# A nanobody against a YbaB/EbfC family protein

The surface this nanobody covers is a stretch of β-strand and its neighbouring loops, flanked by helices that carry charged side chains. It belongs to a YbaB/EbfC family nucleoid-associated protein from Saccharopolyspora indica.

Target: MNADLPEMTDLLQRMQHQQAEIDRIRRDIDSSLVSGCSRDNEVTATVRGTGRFTEIAIDPEALRRYDARDIGEMVAEAANDALEQLAKTAEQRLTPVLGELG

Starting nanobody: QVQLVESGGGLVQAGDSLRLACAASGITNRILEMGWFRQAPGKEREYIARINLRDGSTYYADSVKGRYTISRDNAKNTAYLQMNSLKPEDTANYYCAAGIVVFEDGRERDYDYWGQGTQVTVSS

Predicted starting complex, target first:
Amino acid sequence: MNADLPEMTDLLQRMQHQQAEIDRIRRDIDSSLVSGCSRDNEVTATVRGTGRFTEIAIDPEALRRYDARDIGEMVAEAANDALEQLAKTAEQRLTPVLGELG
Amino acid sequence: QVQLVESGGGLVQAGDSLRLACAASGITNRILEMGWFRQAPGKEREYIARINLRDGSTYYADSVKGRYTISRDNAKNTAYLQMNSLKPEDTANYYCAAGIVVFEDGRERDYDYWGQGTQVTVSS
Repeated sequence: MNADLPEMTDLLQRMQHQQAEIDRIRRDIDSSLVSGCSRDNEVTATVRGTGRFTEIAIDPEALRRYDARDIGEMVAEAANDALEQLAKTAEQRLTPVLGELG
Repeated sequence: QVQLVESGGGLVQAGDSLRLACAASGITNRILEMGWFRQAPGKEREYIARINLRDGSTYYADSVKGRYTISRDNAKNTAYLQMNSLKPEDTANYYCAAGIVVFEDGRERDYDYWGQGTQVTVSS
């Protein structure tokens, strides 16, 4: 800690800015909505960044074609895809800021 | 997946109006937001408008606010950009984009799907 006072002040301001940026990104992610779908695209799932699902949408044609177990598997696929997209979004938003911290 | 096709571009005179359309096809039920960007020759691409497909909320860049209106027709999976009082500086290639992520505050958008663009040229 042999930096003169102006260099130390600048470091503290950068750290405060970086912490504020991390906090902003976390709030943005928590309030975001992310969509995922099943492999056949007949089921979609929407998840909030907190991990709470707000909607599962099933194509009515799928309800006529598939039994309940198949629909349940498609719902799981859509939900897992939405969670994967949420994780990618969080990583993409946070990685640049965390890389600055070193 | 999702395909976006823009239409409605062309050559107009300053003061004219023009309506762009962006038709989405494919797996459109996962799209949460649609937006418009433009890129003038020699400039960086500019984010100019978006519409949240779930609640209808909109955003406009200051450069077009009051002159442009974004709207949607969910039944046709189409977003529209009504451009009024066009100026020569509005000359650009206009791109439609669609996203599967929506941030509540409406700031920066990284969109997952992009159209090929439609040229708008405004002569004085």

All structures and binding effects here come from computation, and none from measurement. Numbering runs sequentially along each chain, without an antibody scheme. Swapped residues belong to the binder, and the partners they contact belong to the target. Each round is compared with the working design, the best so far.

## Round 1: Glu104 to Asp

Which binds more tightly, the Glu104 to Asp variant or the starting design?

Prediction: The starting design does.

In CDR3, Glu104 only grazes the target's Ser31, while the shorter Asp forms a salt bridge with Arg48. That looks helpful, so the contacts leave the decline unexplained. Glu104 stays.

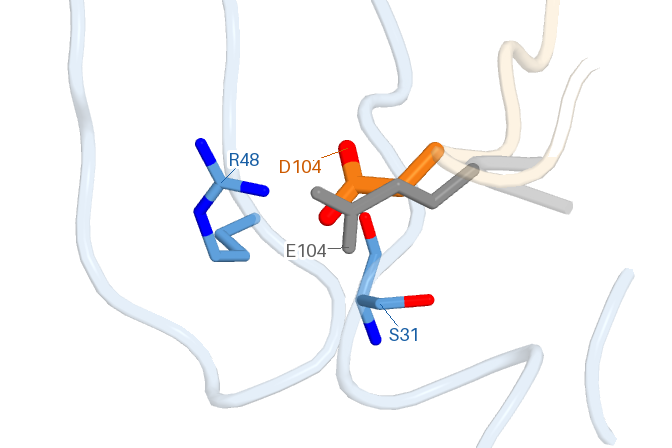
Glu104 to Asp near Ser31 and Arg48, with the old side chain gray, the new one orange and target residues blue. The close-ups each come from a single predicted structure, whose polar contacts are dashed; some don't hold up in repeat predictions, and the text doesn't count them.

## Round 2: Val101 to Trp

Would the binder bind better or worse after changing Val101 to Trp?

Prediction: Neither; it should be similar.

Val101 in CDR3 rests against the target's Val34. The large indole also reaches Ser32, Leu33, Leu86 and Thr89, hydrogen bonding to the last. The wider footprint brings no evident benefit, and Val is kept.

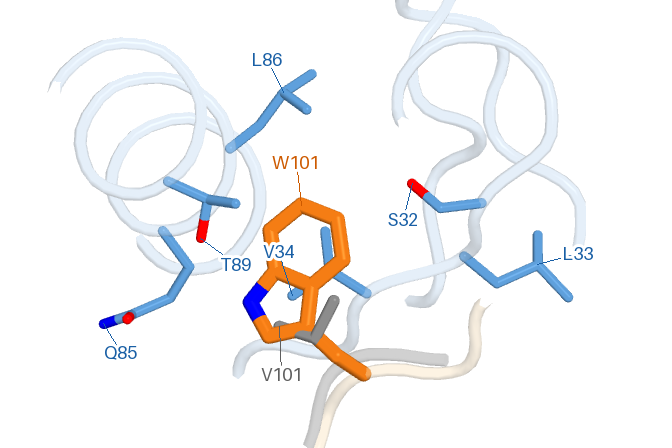
Val101 to Trp, with target residues including Val34, Leu86 and Thr89.

## Round 3: Ile100 to Arg

Does changing Ile100 to Arg compromise recognition of the target?

Prediction: No, recognition improves.

Ile100 in CDR3 pairs backbone to backbone with the target's Ser35 and lies against Gln85. Arg keeps both contacts, adding a salt bridge to Asp81 and hydrogen bonds to Gln85 and the Ser35 backbone. A long, positive side chain seems to suit this polar patch. Arg100 joins the working design.

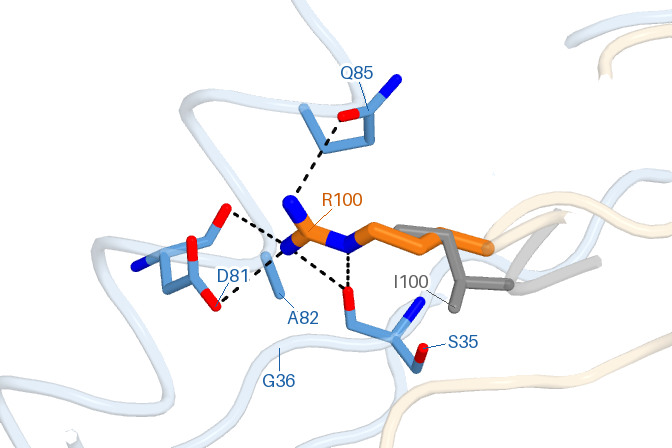
Ile100 to Arg beside the target's Ser35, Asp81 and Gln85.

## Round 4: Asn29 to Tyr, Val102 to Asp, Phe103 to Asp

How is recognition affected by changing Asn29 to Tyr, Val102 to Asp and Phe103 to Asp?

Prediction: It suffers badly, and no reliable binding arrangement emerges.

Beforehand, Asn29 in CDR1 touches the target's Asn41 and Thr44. In CDR3, Val102 pairs with the Leu33 backbone, and Phe103 contacts Asp28, Ser32 and Arg93. Replacing two hydrophobic side chains with acids near the target's Asp28 is plausibly costly, but no single swap can be blamed. None is kept.

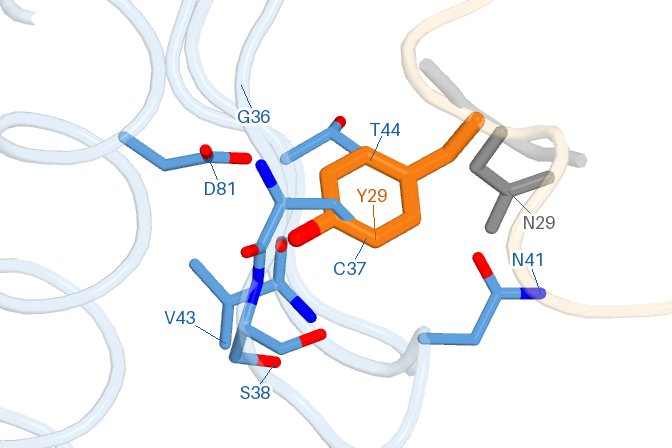
Asn29 to Tyr, laid onto the earlier design's pose, near the target's Asn41 and Thr44.

## Round 5: Ile27 to Val, Arg30 to Tyr, Arg100 to Gln

Which way does affinity shift on changing Ile27 to Val, Arg30 to Tyr and Arg100 to Gln?

Prediction: Downward; it likely drops sharply.

In CDR1, Val27 keeps the target's Asn41 but loses Cys37. Tyr30 and Gln100 still hydrogen bond to Ser35, yet both salt bridges to Asp81 vanish, as does the contact from position 100 to Gln85. Leaving Asp81 without a positive partner may be the cost, though the swaps are not separated. All are dropped.

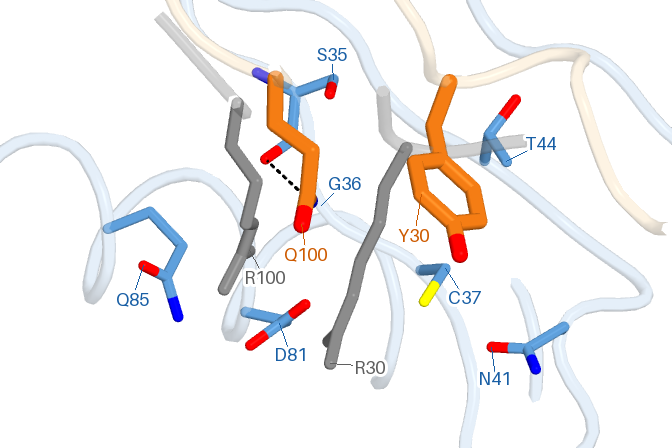
Arg100 to Gln and Arg30 to Tyr, with the target's Ser35, Cys37, Asp81 and Gln85.

## Round 6: Thr28 to Pro, Arg100 to Ile, Phe103 to Leu

Could changing Thr28 to Pro, Arg100 to Ile and Phe103 to Leu cost the binder some grip?

Prediction: No, the grip stays about as before.

Pro28 in CDR1 loses a faint touch on the target's Asn41, Ile100 gives up the Asp81 salt bridge, and Leu103 keeps only Ser32. The binder also shifts, bringing its Leu32 against the target's Thr46. This repositioning might offset the losses, but the contacts do not settle it. The working design stands.

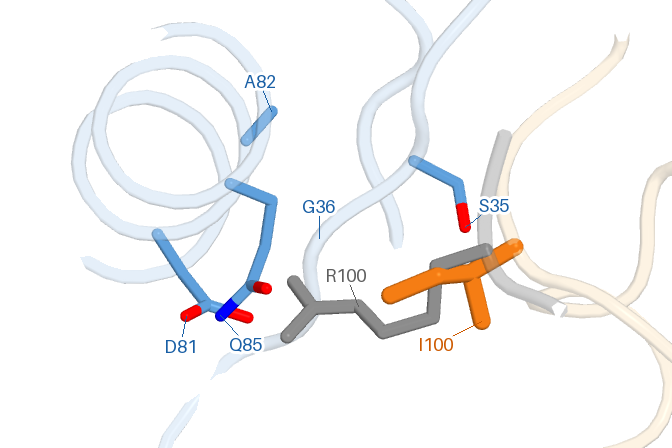
Arg100 to Ile beside the target's Ser35, Asp81 and Gln85.

## Round 7: Ile27 to Leu, Arg100 to Asn, Val101 to Ile

Which binds more tightly, the working design or a variant changing Ile27 to Leu, Arg100 to Asn and Val101 to Ile?

Prediction: The working design, by a wide margin.

Leu27 retains the target's Cys37 and Asn41, and Ile101 extends beyond Val34 to Ser32 and Thr89. The short, neutral Asn100 holds Ser35 but loses Asp81 and Gln85. That loss is a plausible cause, although crowding from Ile101 could contribute. None is carried forward.

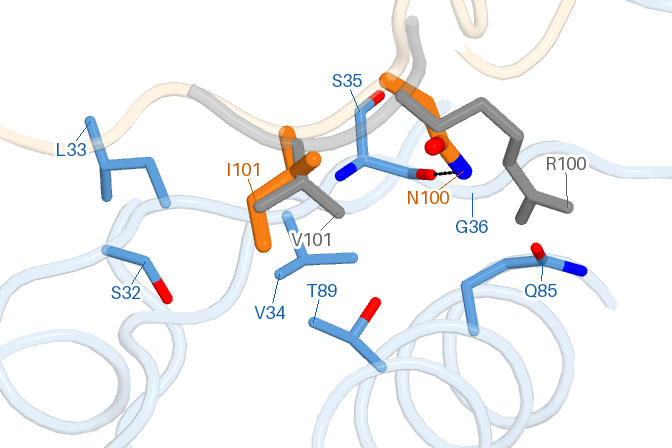
Arg100 to Asn and Val101 to Ile, with the target's Val34, Ser35, Gln85 and Thr89.

## Round 8: Asn29 to Lys

Would binding be better or worse after changing Asn29 to Lys?

Prediction: Neither; it should be similar.

Lys preserves Asn's contacts with the target's Asn41 and Thr44 and reaches Asp59 for a salt bridge. Elsewhere, the binder's Glu108 loses its bridge to Arg24. These changes may cancel, or the new pair may be too exposed to water to matter. Asn29 stays.

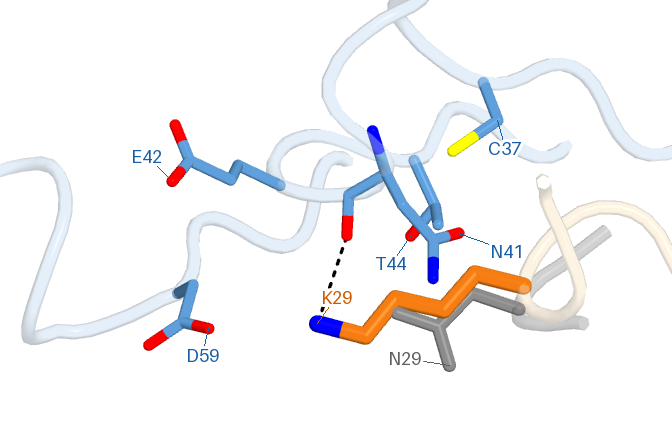
Asn29 to Lys near the target's Asn41, Thr44 and Asp59.

## Round 9: Phe103 to Leu

Does changing Phe103 to Leu, on its own, compromise recognition?

Prediction: Yes, recognition is compromised.

The ring spans the target's Asp28, Ser32 and Arg93, whereas Leu touches only Ser32. The binder's Glu108 also loses salt bridges to Arg24 and Arg93. A broad, flat side chain probably fills this space better in the present pose; round 6 tolerated Leu alongside other swaps and a shifted pose. Phe103 stays.

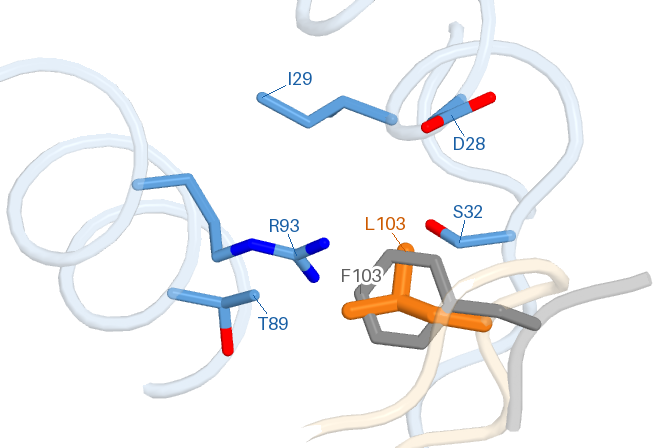
Phe103 to Leu among the target's Asp28, Ser32 and Arg93.

## Round 10: Val101 to Trp

What does changing Val101 to Trp do to recognition in the current working design?

Prediction: Recognition suffers severely.

Val sits against the target's Val34, but with Trp the binder finds no dependable placement. This swap was neutral in round 2, and the only sequence difference is Arg100. Perhaps the anchored arginine leaves the loop less freedom to accommodate an indole next door. Val101 stays.

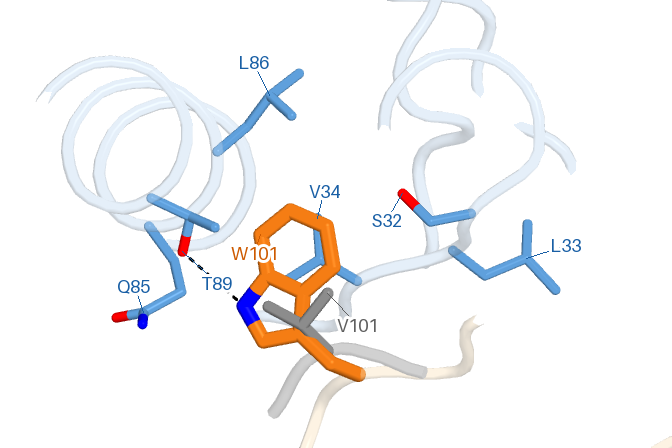
Val101 to Trp, with the target's Leu33, Val34, Gln85 and Thr89.

## Round 11: Arg54 to Ser

In which direction does changing Arg54 to Ser move affinity?

Prediction: Downward; affinity likely drops.

Arg54 in CDR2 forms a salt bridge with the target's Glu55, while the small, uncharged Ser merely brushes Leu33. CDR3 gains some contacts and loses others. The missing charge pair is the simplest explanation, and Arg54 is retained.

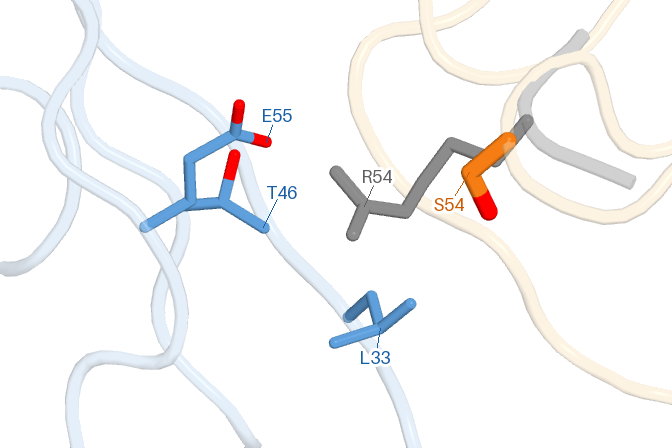
Arg54 to Ser near the target's Leu33, Thr46 and Glu55.

## Round 12: Arg30 to Leu

Could changing Arg30 to Leu loosen the binder's grip?

Prediction: No, the grip tightens greatly.

Arg30 in CDR1 touches the target's Cys37 and forms a salt bridge with Asp81. Leu gives up the bridge, keeps the backbone hydrogen bond to Ser35 and nestles against Ser35, Gly36 and Cys37. With the binder's Arg100 already serving Asp81, a compact hydrophobic group on the strand is probably worth more than a second charge. Leu30 joins the working design.

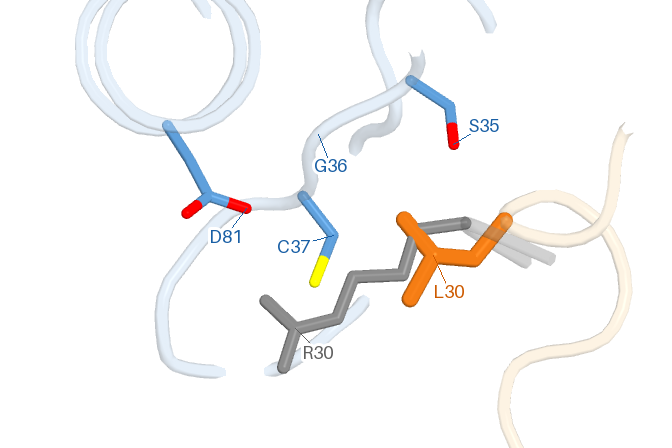
Arg30 to Leu beside the target's Ser35, Gly36, Cys37 and Asp81.

## Round 13: Arg100 to Glu

Which binds more tightly, the Arg100 to Glu variant or the working design?

Prediction: The working design, by far.

Arg100 engages the target's Ser35, Asp81 and Gln85; with Glu, no credible complex is modelled. The swap removes Asp81's remaining salt bridge and would put a like charge nearby, so repulsion is a reasonable inference. Arg100 stays.

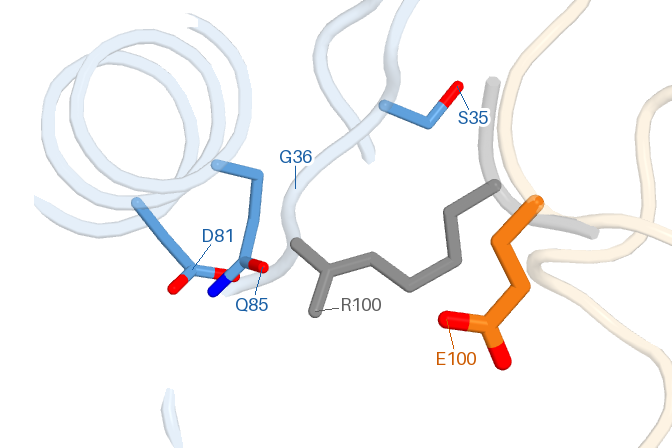
Arg100 to Glu near the target's Ser35, Asp81 and Gln85.

## Round 14: Gly99 to Ala, Gly106 to Met, Arg107 to Phe

Would binding be better or worse after changing Gly99 to Ala, Gly106 to Met and Arg107 to Phe?

Prediction: Better.

None of the old CDR3 residues touches the target consistently, and neither does Ala99. Met106 skims the target's Arg93, and Phe107 lies against it. Aromatic rings pair well with arginine, and replacing glycines may stiffen the loop, but the credit cannot be divided. All three swaps are carried forward.

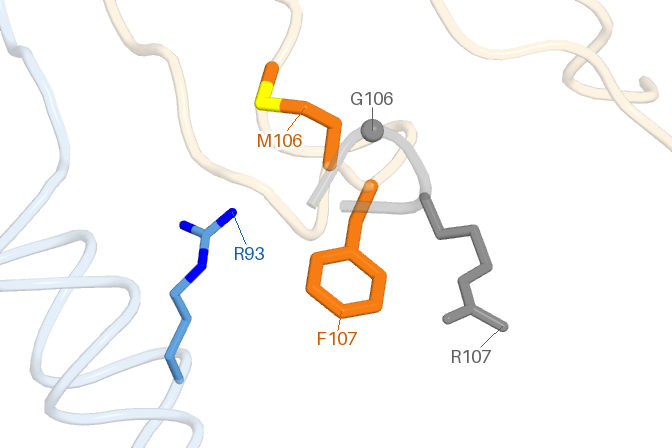
Arg107 to Phe and Gly106 to Met by the target's Arg93, with the old binder laid onto the new pose.

## Round 15: Ile27 to Trp

Does changing Ile27 to Trp compromise recognition?

Prediction: No, recognition is essentially unaffected.

Ile27 in CDR1 touches the target's Asn41, and Trp adds Cys37 and Asp40. This largely polar loop seems to accept hydrophobic bulk without rewarding it. Ile27 stays.

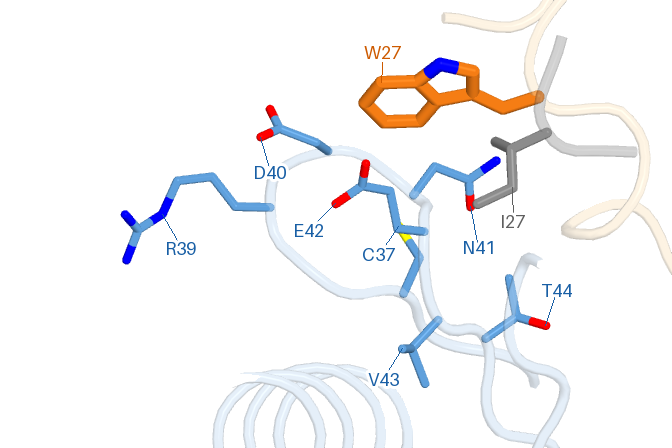
Ile27 to Trp near the target's Cys37, Asp40 and Asn41.

## Round 16: Asp105 to Glu

How does changing Asp105 to Glu affect recognition?

Prediction: It looks essentially the same.

At this CDR3 position, both acids form a salt bridge with the target's Arg24, hydrogen bond through their backbone to Asp28 and Arg93, and sit near Asp28's like charge. The extra length alters no contact, and Asp105 stays.

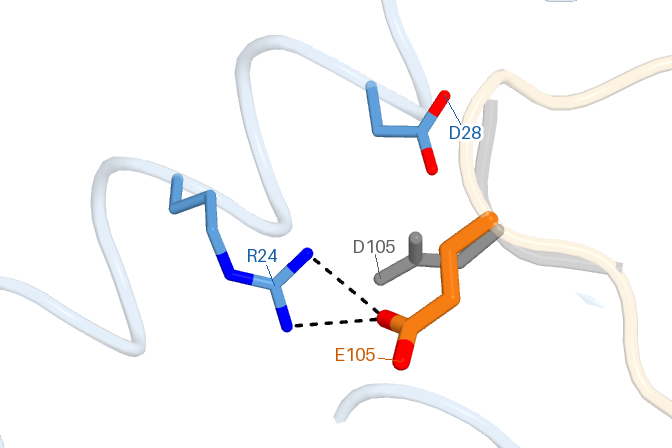
Asp105 to Glu beside the target's Arg24 and Asp28.

## What this target wants from a binder

The best design comes from round 14 and carries Leu30, Ala99, Arg100, Met106 and Phe107. Its interface is modelled with confidence, and it is predicted to bind far better than the starting nanobody.

Final nanobody: QVQLVESGGGLVQAGDSLRLACAASGITNLILEMGWFRQAPGKEREYIARINLRDGSTYYADSVKGRYTISRDNAKNTAYLQMNSLKPEDTANYYCAAARVVFEDMFERDYDYWGQGTQVTVSS

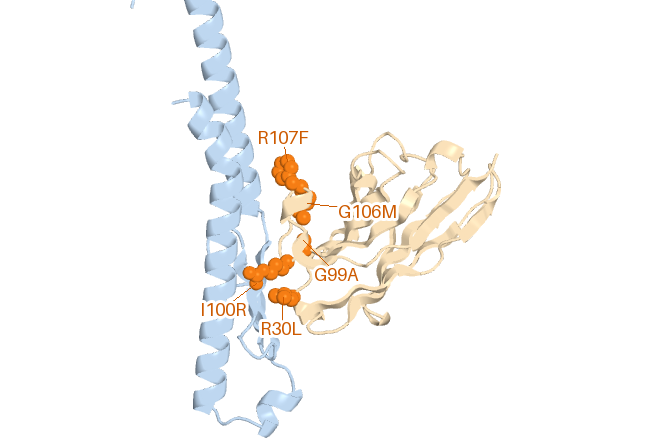
The final complex, with the target pale blue, the binder pale orange and side chains that differ from the start as orange spheres.

The predictions favor a binder that pairs the backbone of positions 100 and 102 with the target's Ser35 and Leu33, while compact hydrophobic residues, Leu30, Leu32 and Val101, cover that strand. They favor arginine at binder position 100 for the target's Asp81 and Gln85, and at 54 for Glu55. Toward the target's Arg93, they favor Phe103, with Phe107 supported only as part of a group. Either acid at binder position 105 serves the target's Arg24.

The predictions argue against an acid at binder position 100, Trp101 beside Arg100, and trimming Phe103 or Arg54 alone. Short polar residues at 100 and acids at 102 and 103 also fare poorly, though only in combined swaps. Extra contacts at 27 or 29 bring no predicted gain, and salt bridges are best judged in context: the most favorable single swap gives one up for closer packing.